Substitutions in a nanobody against a trypanosomatid serine protease

The target is a serine protease from Trypanosomatidae, possibly a single domain of it: MRTHGLAVVPSIVQPSPFLIRAICALYWKDTFLGSCVAIAPSIVVTAGHHYNAVRDDVGDFSVLTRPGHWAAVEYASKDSTYDVVVFWLCEEVTTHTSLRGYLPAVGAQVATVWLSPKPPHDAIVSPGVVIESEAERCVARGTVSMTGSSGAPVVDVFGEHIVGLHLTSNTRDGSRVSGFIPSRKLVSLFAEMWVEHARVLSSA

The starting nanobody, numbered sequentially rather than by an antibody scheme: QVQLVETGGGLVQPGGSLRLSCTASGFISYLGFRTWYRQAPGKQRELVAVINVDIDHTNYTDSVRGRFTISRDNTKNMVYLQMNSLKPEDTAVYYCNVFLSKSWGQGTQVTVSS

This is the structural model for those sequences.
């Protein structure tokens, strides 16, 4: 990262070990797609653009957990407006984190914690600062846009809370900016998806 | 292990109202969702309502939307289900739960009959 005078964001965010262990590698067949977050024992969330509901077979997706355990996906619920997909897994993963309804303030120091594309998919911490904060979308300056970062959690500066999910990257005024959905909105989307999933289970 | 206690069920006439209460105690490690489910005889348990404790976001299945209201009292760690305009098809044992818990309480029977 190149500095821009006094705008350097400290790179010493240390995410909680529990948060890091909840980050999984998303695969389509043998192809790594990016990062996802286990938010419950059998549920992961990631960027919606990893999954095309018309073309893709949900059974071709799987996640690789930090301890090296594979779990296949059995059901997907996608919201294309907000670019979010939730995957229900065929089996429980042992590493997950809780998702709380956060909306980070402008000026908050954050970091995207994402997986390197190359096995063993080391966790990479990319610091940034929130410059826009709206109920449905936030923007941070300085967080990275690399292969594997879409679907990664955005965490607070102390590494204790997921405040959002990294979705997009752009350039603004010569600086990299990242678009993320705040976890407050992500929680409300999940509530809708959970009702839909429960309805499907009831009709089977 | 989470422990769940449901109360407030009973026998009511069609069009009547009931308010169910739920206490949850023990370890809760997942998302801040609280739920109500119901199970009619011979049917599988189905989700009825959900609330998120962080943002007060609620959702309902279509069959109860507009008639049932889920709410909570954080100071008492209580969740409620206000059921209005009750119909015979609402007859079931009602269960509360927390997100993805495999533990269930005994439930509370709601019977809507003339």
């Amino acid at each position: 990262m190149r500095t821009h005078g006094l705008a350097v964001v400290p790179s010493i965010v240390q995410p909680s070990p529990f948060l890091i262990r909840a980050i999984c590698a998303l695969y389509w067949k043998d192809t790594f797609l990016g990062s996802c977050v286990a938010i419950a024992p059998s549920i992961v969330v990631t960027a919606g653009h990893h999954y095309n509901a018309v073309r893709d077979d949900v059974g071709d997706f799987s996640v690789l957990t930090r301890p090296g355990h594979w779990a296949a996906v059995e059901y997907a619920s996608k919201d294309s407006t907000y670019d979010v997909v939730v995957f229900w897994l065929c089996e429980e993963v042992t590493t997950h984190t809780s998702l709380r309804g956060y909306l980070p303030a402008v000026g908050a120091q954050v970091a995207t914690v994402w997986l390197s594309p190359k096995p063993p998919h080391d966790a990479i911490v990319s610091p940034g600062v929130v410059i826009e904060s709206e109920a449905e979308r936030c923007v941070a300056r300085g967080t990275v846009s690399m292969t594997g970062s879409s679907g990664a959690p955005v965490v607070d500066v102390f590494g204790e809370h997921i405040v959002g999910l990294h979705l997009t990257s752009n350039t603004r005024d010569g600086s990299r900016v990242s678009g993320f959905i705040p976890s407050r909105k992500l929680v409300s989307l999940f509530a809708e998806m959970w009702v839909e999933h429960a309805r499907v289970l009831s009709s089977a | 292990q989470v422990q769940l206690v449901e109360t407030g069920g009973g026998l009511v006439q069609p069009g009547g109202s009931l308010r169910l209460s739920c206490t949850a105690s023990g370890f809760i490690s997942y998302l801040g969702f609280r739920t109500w489910y119901r199970q009619a005889p011979g049917k599988q348990r189905e989700l009825v309502a959900v609330i998120n404790v962080d943002i007060d976001h609620t959702n309902y299945t279509d069959s109860v939307r507009g008639r049932f209201t889920i709410s909570r009292d954080n100071t008492k760690n209580m969740v409620y289900l206000q059921m209005n305009s009750l119909k015979p098809e609402d007859t079931a044992v009602y269960y509360c739960n927390v997100f993805l818990s495999k533990s269930w309480g005994q439930g509370t029977q709601v019977t809507v009959s003339s």

All structures and outcomes here come from computation, not from measurement.

Round 1. His57Tyr, in CDR2, is predicted to bind better than the starting design. The histidine lies against Ser188 on a target helix and hydrogen bonds to Glu192. Tyrosine keeps both interactions and adds packing against the target's Ala191 and Glu192. Its longer ring probably covers more of the helix without giving up the polar partner, outweighing a little packing lost elsewhere. This design becomes the current lead.

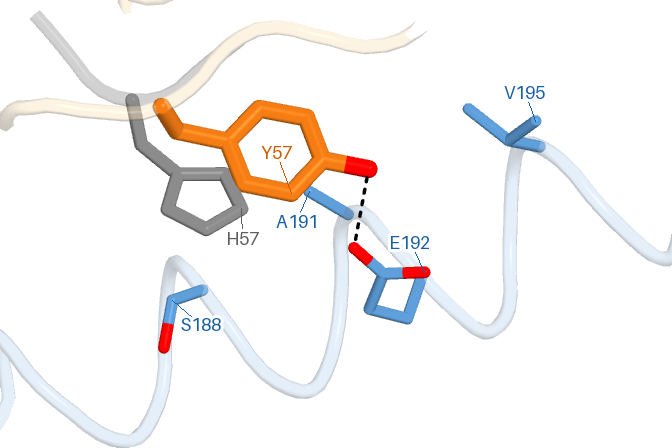
His57Tyr beside target Ser188, Ala191, Glu192 and Val195, with the old side chain in gray, the new one in orange and target residues in blue. Here and below, any dashes link polar atoms that lie close in one sampled model; some don't hold up in repeat predictions, and the text doesn't count them.

Round 2. With Tyr57Glu/Phe99Leu, computed binding goes down sharply. In the current lead, Tyr57 bonds to the target's Glu192, and Phe99 of CDR3 rests on the target's Phe190 and Trp194. The variant cannot be placed reliably, so its contacts are unknown. Repulsion between neighboring glutamates and the loss of an aromatic ring are both plausible causes. Neither substitution is kept.

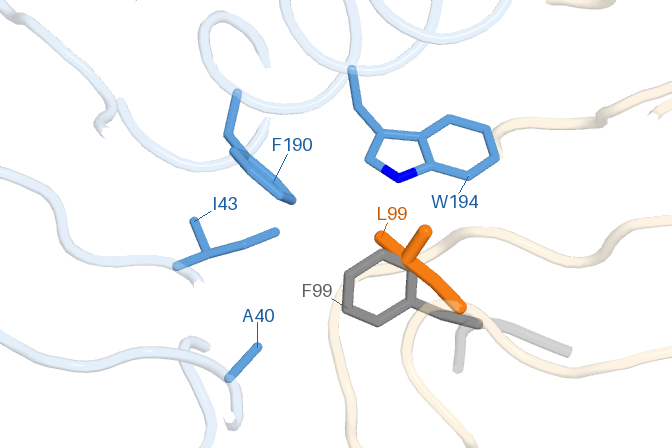
Phe99Leu, shown with target Ala40, Ile43, Phe190 and Trp194.

Round 3. Phe33Leu/Leu100Tyr is expected to enhance affinity. In CDR1, the smaller Leu33 still touches the target's Phe190 and Ala191 but gives up Val187 and Trp194. In CDR3, Leu100 packs only against target Ala40, whereas tyrosine extends to Pro41 and Ser42 and hydrogen bonds to Glu92 and to both the side chain and backbone of Ser42. The binder's Lys102 also forms a salt bridge with Glu92. The new polar network is an attractive explanation, although this round cannot divide the credit. Both substitutions join the current lead.

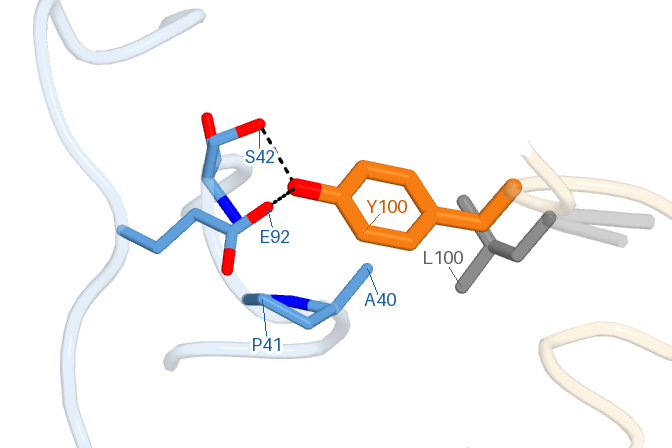
Leu100Tyr next to target Ala40, Pro41, Ser42 and Glu92.

Round 4. Leu31Phe, in CDR1, is predicted to bind worse. Leucine sits among the target's Ile39, Leu99 and Phe190. Phenylalanine keeps Phe190 but trades the other two for Val187 and Ala191 on the helix, and the binder's Leu33 loses its own contact with Phe190. The ring seems a poor match for the hydrophobic recess that leucine occupies, so the current lead stands.

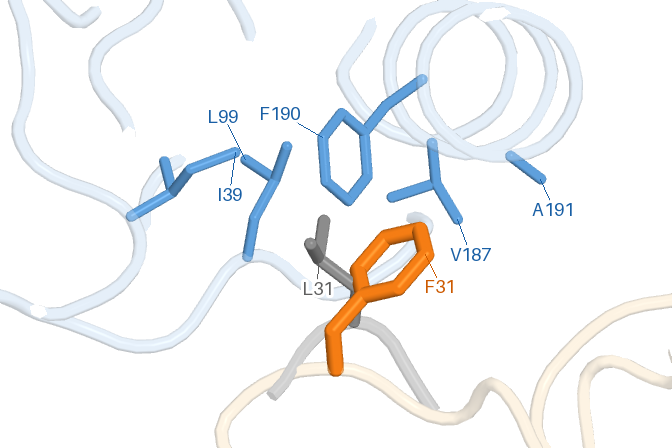
Leu31Phe among target Ile39, Leu99, Val187, Phe190 and Ala191.

Round 5. Asn52Ala, in CDR2, is expected to be a much stronger binder. Asparagine only grazes the target's Val187, and alanine has no lasting contact, so the benefit is probably indirect. The binder's Asp54 exchanges a salt bridge with target Arg100 for a hydrogen bond to the backbone of Gly101. Binder Val50 gains target Val195 and binder Phe99 gains Ala40, though Leu31 slips away from Ile39. Removing a polar group with no partner on the target may let its neighbors settle more closely. Ala52 is carried forward.

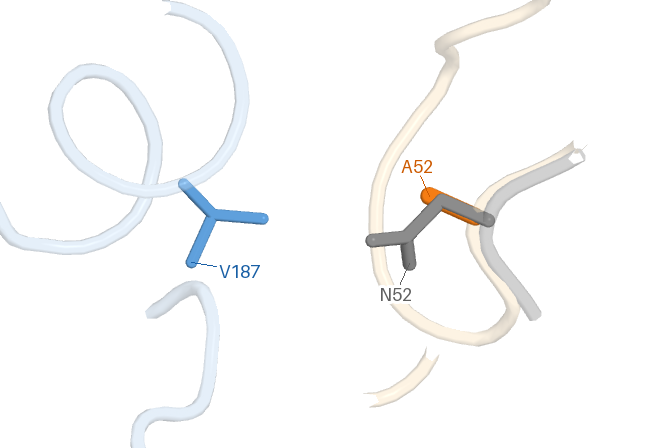
Asn52Ala near target Val187.

Round 6. Val50Leu/Phe99Ser is far less likely to bind, by the model. Val50 in CDR2 touches the target's Trp194 and Val195, while leucine touches only Trp194. The binder's Phe99 spans target Ala40, Ile43, Phe190 and Trp194, and serine likewise retains only Trp194. CDR1 also loses its hold on the target's Leu99. A small polar residue probably leaves this hydrophobic patch underfilled, but Leu50 may share the blame. The pair is dropped.

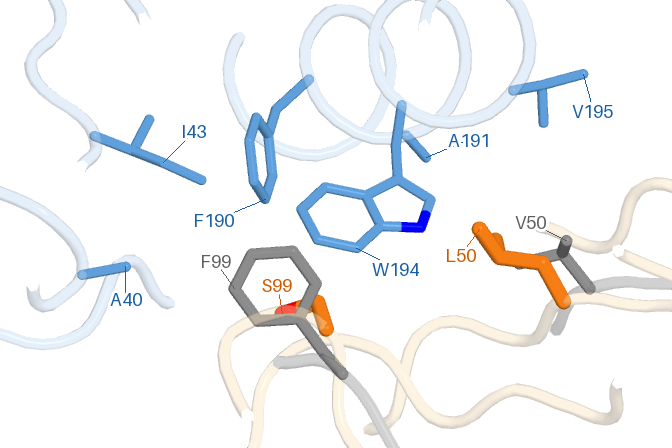
Val50Leu/Phe99Ser with target Ala40, Ile43, Phe190, Ala191, Trp194 and Val195.

Round 7. Computed binding goes up with Leu31Ile. Isoleucine keeps leucine's contacts with the target's Leu99 and Phe190 and recovers the one with Ile39. Elsewhere, binder Asp54 now packs against target Arg100, and binder Tyr100 against Glu92. The two isomers have the same volume, so shape is the likely difference: branching nearer the backbone appears to suit a recess that phenylalanine fits poorly. Ile31 enters the current lead.

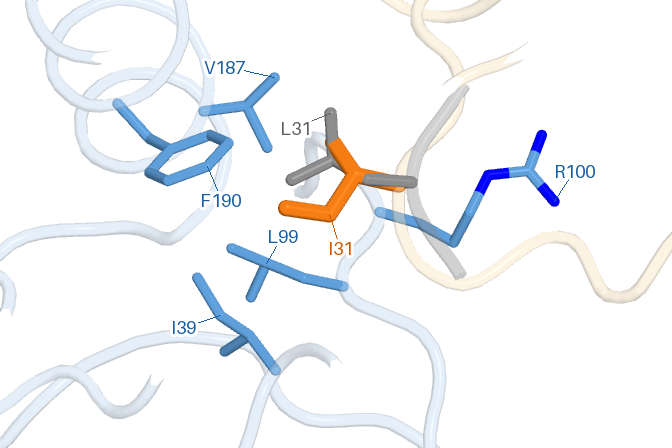
Leu31Ile surrounded by target Ile39, Leu99, Arg100, Val187 and Phe190.

Round 8. Tyr30Pro/Asn59Phe leaves predicted binding about the same. In CDR1, proline loses the tyrosine's packing against target Pro41 and Thr95, but keeps Ala40 and the backbone hydrogen bond to Leu99, and its backbone adds a bond to Arg100. In CDR2, phenylalanine gives up the asparagine's hydrogen bond to target Glu192, stays on Val195 and reaches Arg199. Gains and losses may cancel, or both positions may be tolerant. The current lead keeps Tyr30 and Asn59.

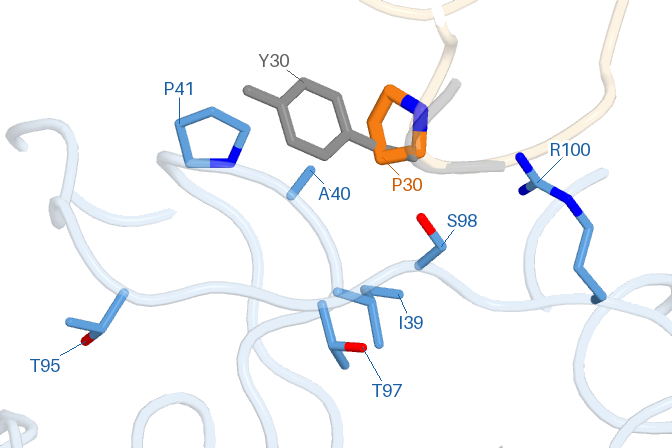
Tyr30Pro alongside target Ile39, Ala40, Pro41, Thr95, Thr97, Ser98 and Arg100.

Round 9. Tyr100Arg is expected to reduce affinity greatly. The tyrosine lies along the target's Ala40, Pro41 and Ser42 and hydrogen bonds to Ser42 and Glu92. Arginine might seem a natural partner for that glutamate, but the variant has no trustworthy modelled position on the target. A flexible, charged chain presumably cannot stand in for a flat ring that holds a hydroxyl in place. Tyr100 stays.

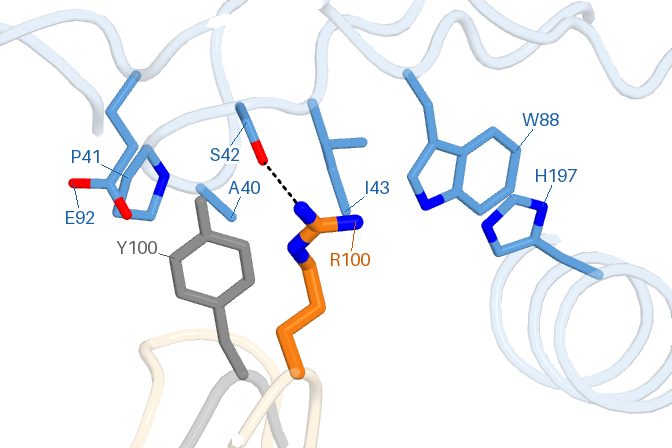
Tyr100Arg with target Ala40, Pro41, Ser42, Ile43, Trp88, Glu92 and His197.

Round 10. Val50Ile/Ile55Tyr, both in CDR2, is predicted to bind much worse. Residue 50 leaves the target's Trp194 and Val195 for Ala191. Ile55 nestles against target Gly101, Arg184, Val187 and Ser188, and tyrosine stays in that site, adding hydrogen bonds to the backbone of Arg184 and Ser188. However, binder Tyr57 loses its bond to Glu192 and binder Thr35 comes off Trp194. The added bulk may shift the nanobody along the helix, costing more than the new bonds return. Both substitutions are discarded.

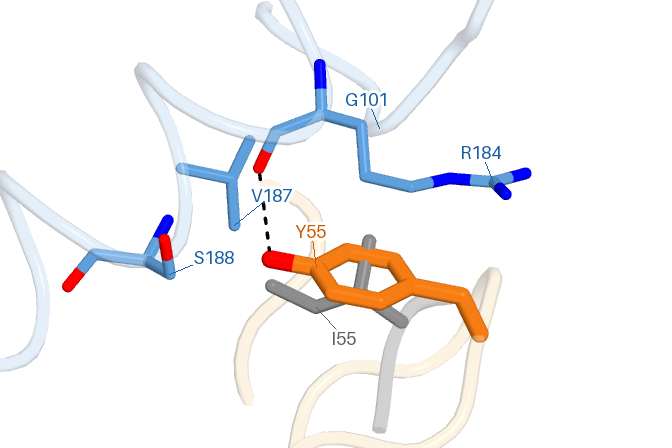
Ile55Tyr against target Gly101, Arg184, Val187 and Ser188.

Round 11. Ile55Phe alone is expected to be a far weaker binder. Phenylalanine touches the same target residues as isoleucine, so its own contacts do not explain the drop. Farther away, binder Val50 loses Trp194 and Val195 and binder Thr35 loses Trp194, while binder Tyr37 gains a hydrogen bond to that tryptophan. The rearrangement resembles the one in round 10, suggesting that a ring at position 55 is enough to disturb packing along the helix. The current lead retains Ile55.

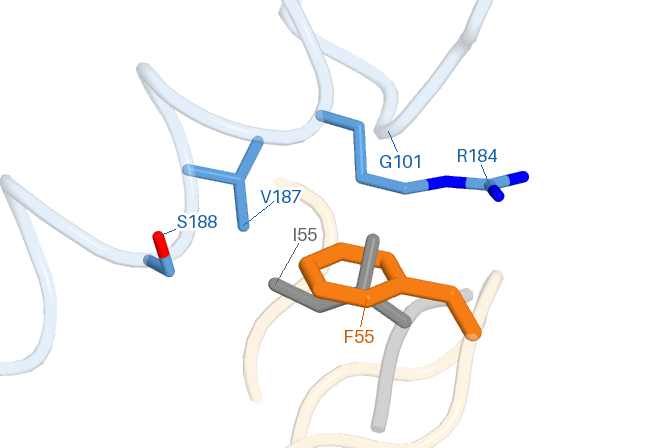
Ile55Phe at the site formed by target Gly101, Arg184, Val187 and Ser188.

Round 12. Computed binding goes down steeply with Phe99Asn/Tyr100Leu. Asparagine makes no stable contact where phenylalanine covers the target's Ala40, Phe190 and Trp194. Leu100 moves onto Phe190 and Trp194, abandoning the tyrosine's site and its hydrogen bonds to target Ser42 and Glu92. CDR3 thus appears to patch one hydrophobic gap while leaving the neighboring site empty. The current lead is unchanged.

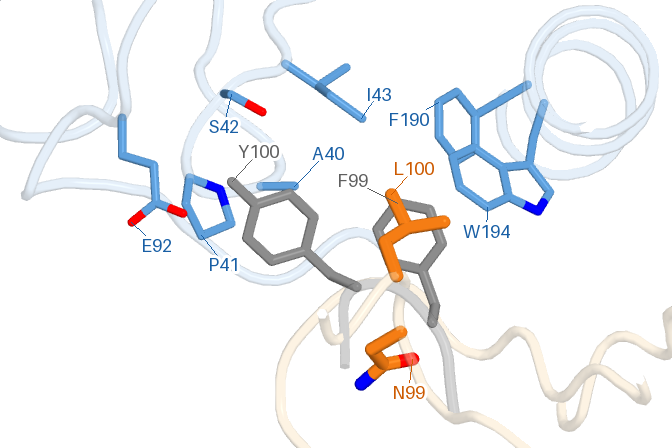
Phe99Asn/Tyr100Leu with target Ala40, Pro41, Ser42, Ile43, Glu92, Phe190 and Trp194.

Round 13. Tyr100Phe is much less likely to bind, by the model. The ring still lies along the target's Ala40, Pro41 and Ser42 and now touches Ile43, but the hydrogen bonds to Ser42 and Glu92 are gone, as is the packing on Glu92. Because only a hydroxyl has been removed, this comparison is good evidence that those polar interactions matter and that the ring alone is insufficient. Tyrosine is retained.

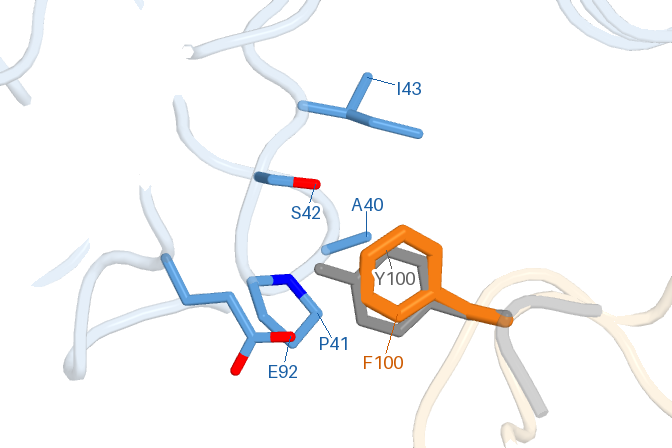
Tyr100Phe beside target Ala40, Pro41, Ser42, Ile43 and Glu92.

Round 14. Ile31Leu/Tyr100Gly is predicted to bind far worse. Returning to leucine keeps the target's Leu99 and Phe190 but forfeits Ile39, undoing round 7. Glycine removes the tyrosine's ring and hydrogen bonds, leaving only a faint contact with target Pro41. Both changes probably contribute, and the result of removing just the hydroxyl suggests that position 100 matters more. Neither is adopted.

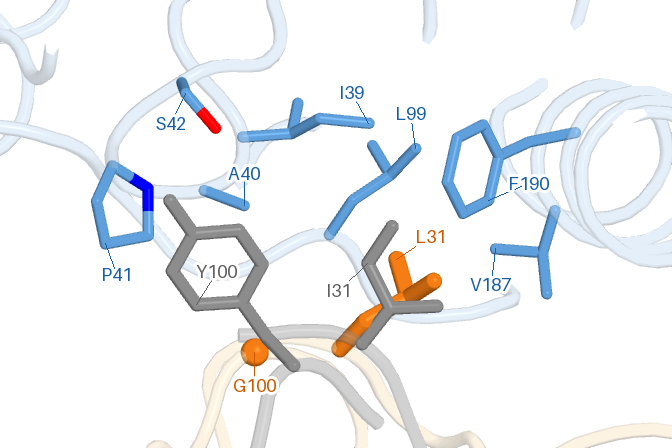
Ile31Leu/Tyr100Gly with target Ile39, Ala40, Pro41, Ser42, Leu99, Val187 and Phe190.

Round 15. Tyr30His/Asp54His is expected to reduce affinity substantially. The nanobody shifts on the target. His30 hydrogen bonds to target Ser98 and Arg100, giving up the tyrosine's packing on Ala40, Pro41 and Thr95 and its backbone bond to Leu99. His54 leaves the aspartate's partners, Arg100 and Gly101, for Val187. Binder Ile31, Leu33 and Thr35 lose target Ile39, Phe190 and Trp194, respectively. The new polar contacts seem not to repay that lost hydrophobic packing, though which histidine drives the shift is unclear. The current lead holds.

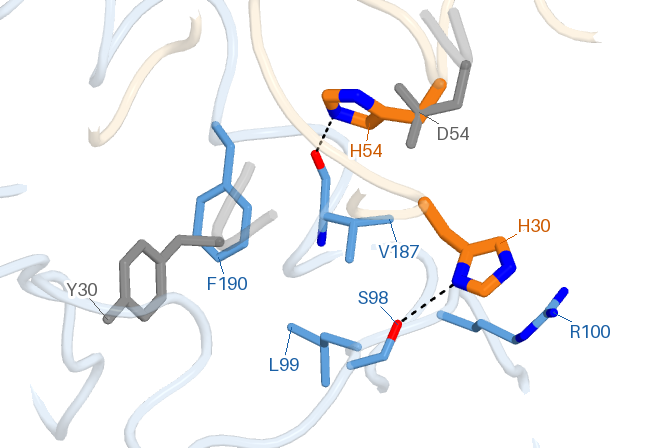
Tyr30His/Asp54His near target Ser98, Leu99, Arg100, Val187 and Phe190, with the old binder laid onto the new pose.

Round 16. With Tyr30Asp/Tyr100Gly, the design is expected to be a much weaker binder. Aspartate only brushes the target loop from Ser98 to Arg100, and glycine only skims Ala40 and Ile43. Both rings that flank target Ala40 and Pro41 are gone, and binder Ile31, Val50 and Phe99 lose target Ile39, Trp194 and Phe190, respectively. Losing Tyr100 could account for the result by itself, so this says little about Asp30. The substitutions are set aside.

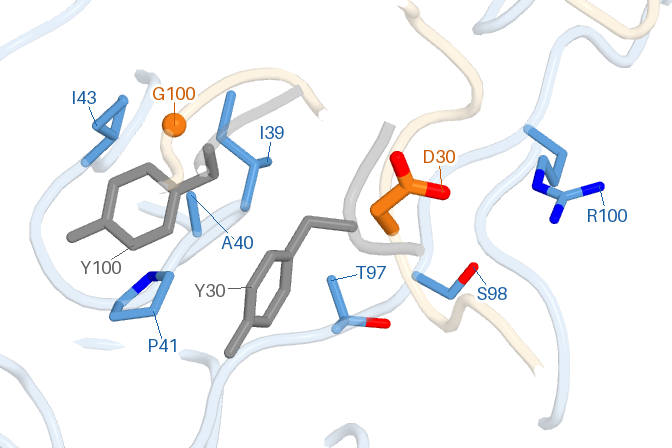
Tyr30Asp/Tyr100Gly with target Ile39, Ala40, Pro41, Ile43, Thr97, Ser98 and Arg100.

The best design overall is the one from round 7, carrying Leu31Ile/Phe33Leu/Asn52Ala/His57Tyr/Leu100Tyr. It has a confidently modelled interface and is predicted to bind far better than the starting nanobody.

Its sequence is: QVQLVETGGGLVQPGGSLRLSCTASGFISYIGLRTWYRQAPGKQRELVAVIAVDIDYTNYTDSVRGRFTISRDNTKNMVYLQMNSLKPEDTAVYYCNVFYSKSWGQGTQVTVSS

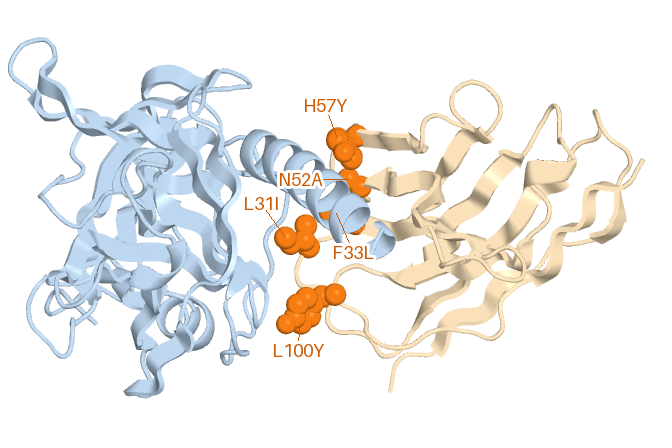
The whole final complex, with the target in pale blue, the binder in pale orange and the side chains that differ from the start as orange spheres.

On this target, the predictions favor a binder that covers the hydrophobic helix face at Val187, Phe190, Ala191, Trp194 and Val195 and reaches the adjoining stretch from Ile39 to Ser42. The clearest preference is for tyrosine at binder position 100, with its ring along the target's Ala40 and Pro41 and its hydroxyl available to Ser42 and Glu92. Beside it, Phe99 covers target Phe190 and Trp194. Every replacement of Phe99 fares badly in the model, though always in company with another substitution.

Elsewhere the predictions favor compact aliphatic side chains: isoleucine at binder position 31 for the recess between target Ile39, Leu99 and Phe190, isoleucine at 55 against Arg184 and Val187, and alanine at 52. Valine at 50 also looks worth keeping, on weaker evidence. Tyrosine at 57 combines packing with a hydrogen bond to target Glu192, while positions 30 and 59 accept at least one joint change. The predictions argue against rings at 31 and 55, against removing the hydroxyl at 100, and against new hydrogen bonds gained at the expense of the hydrophobic fit.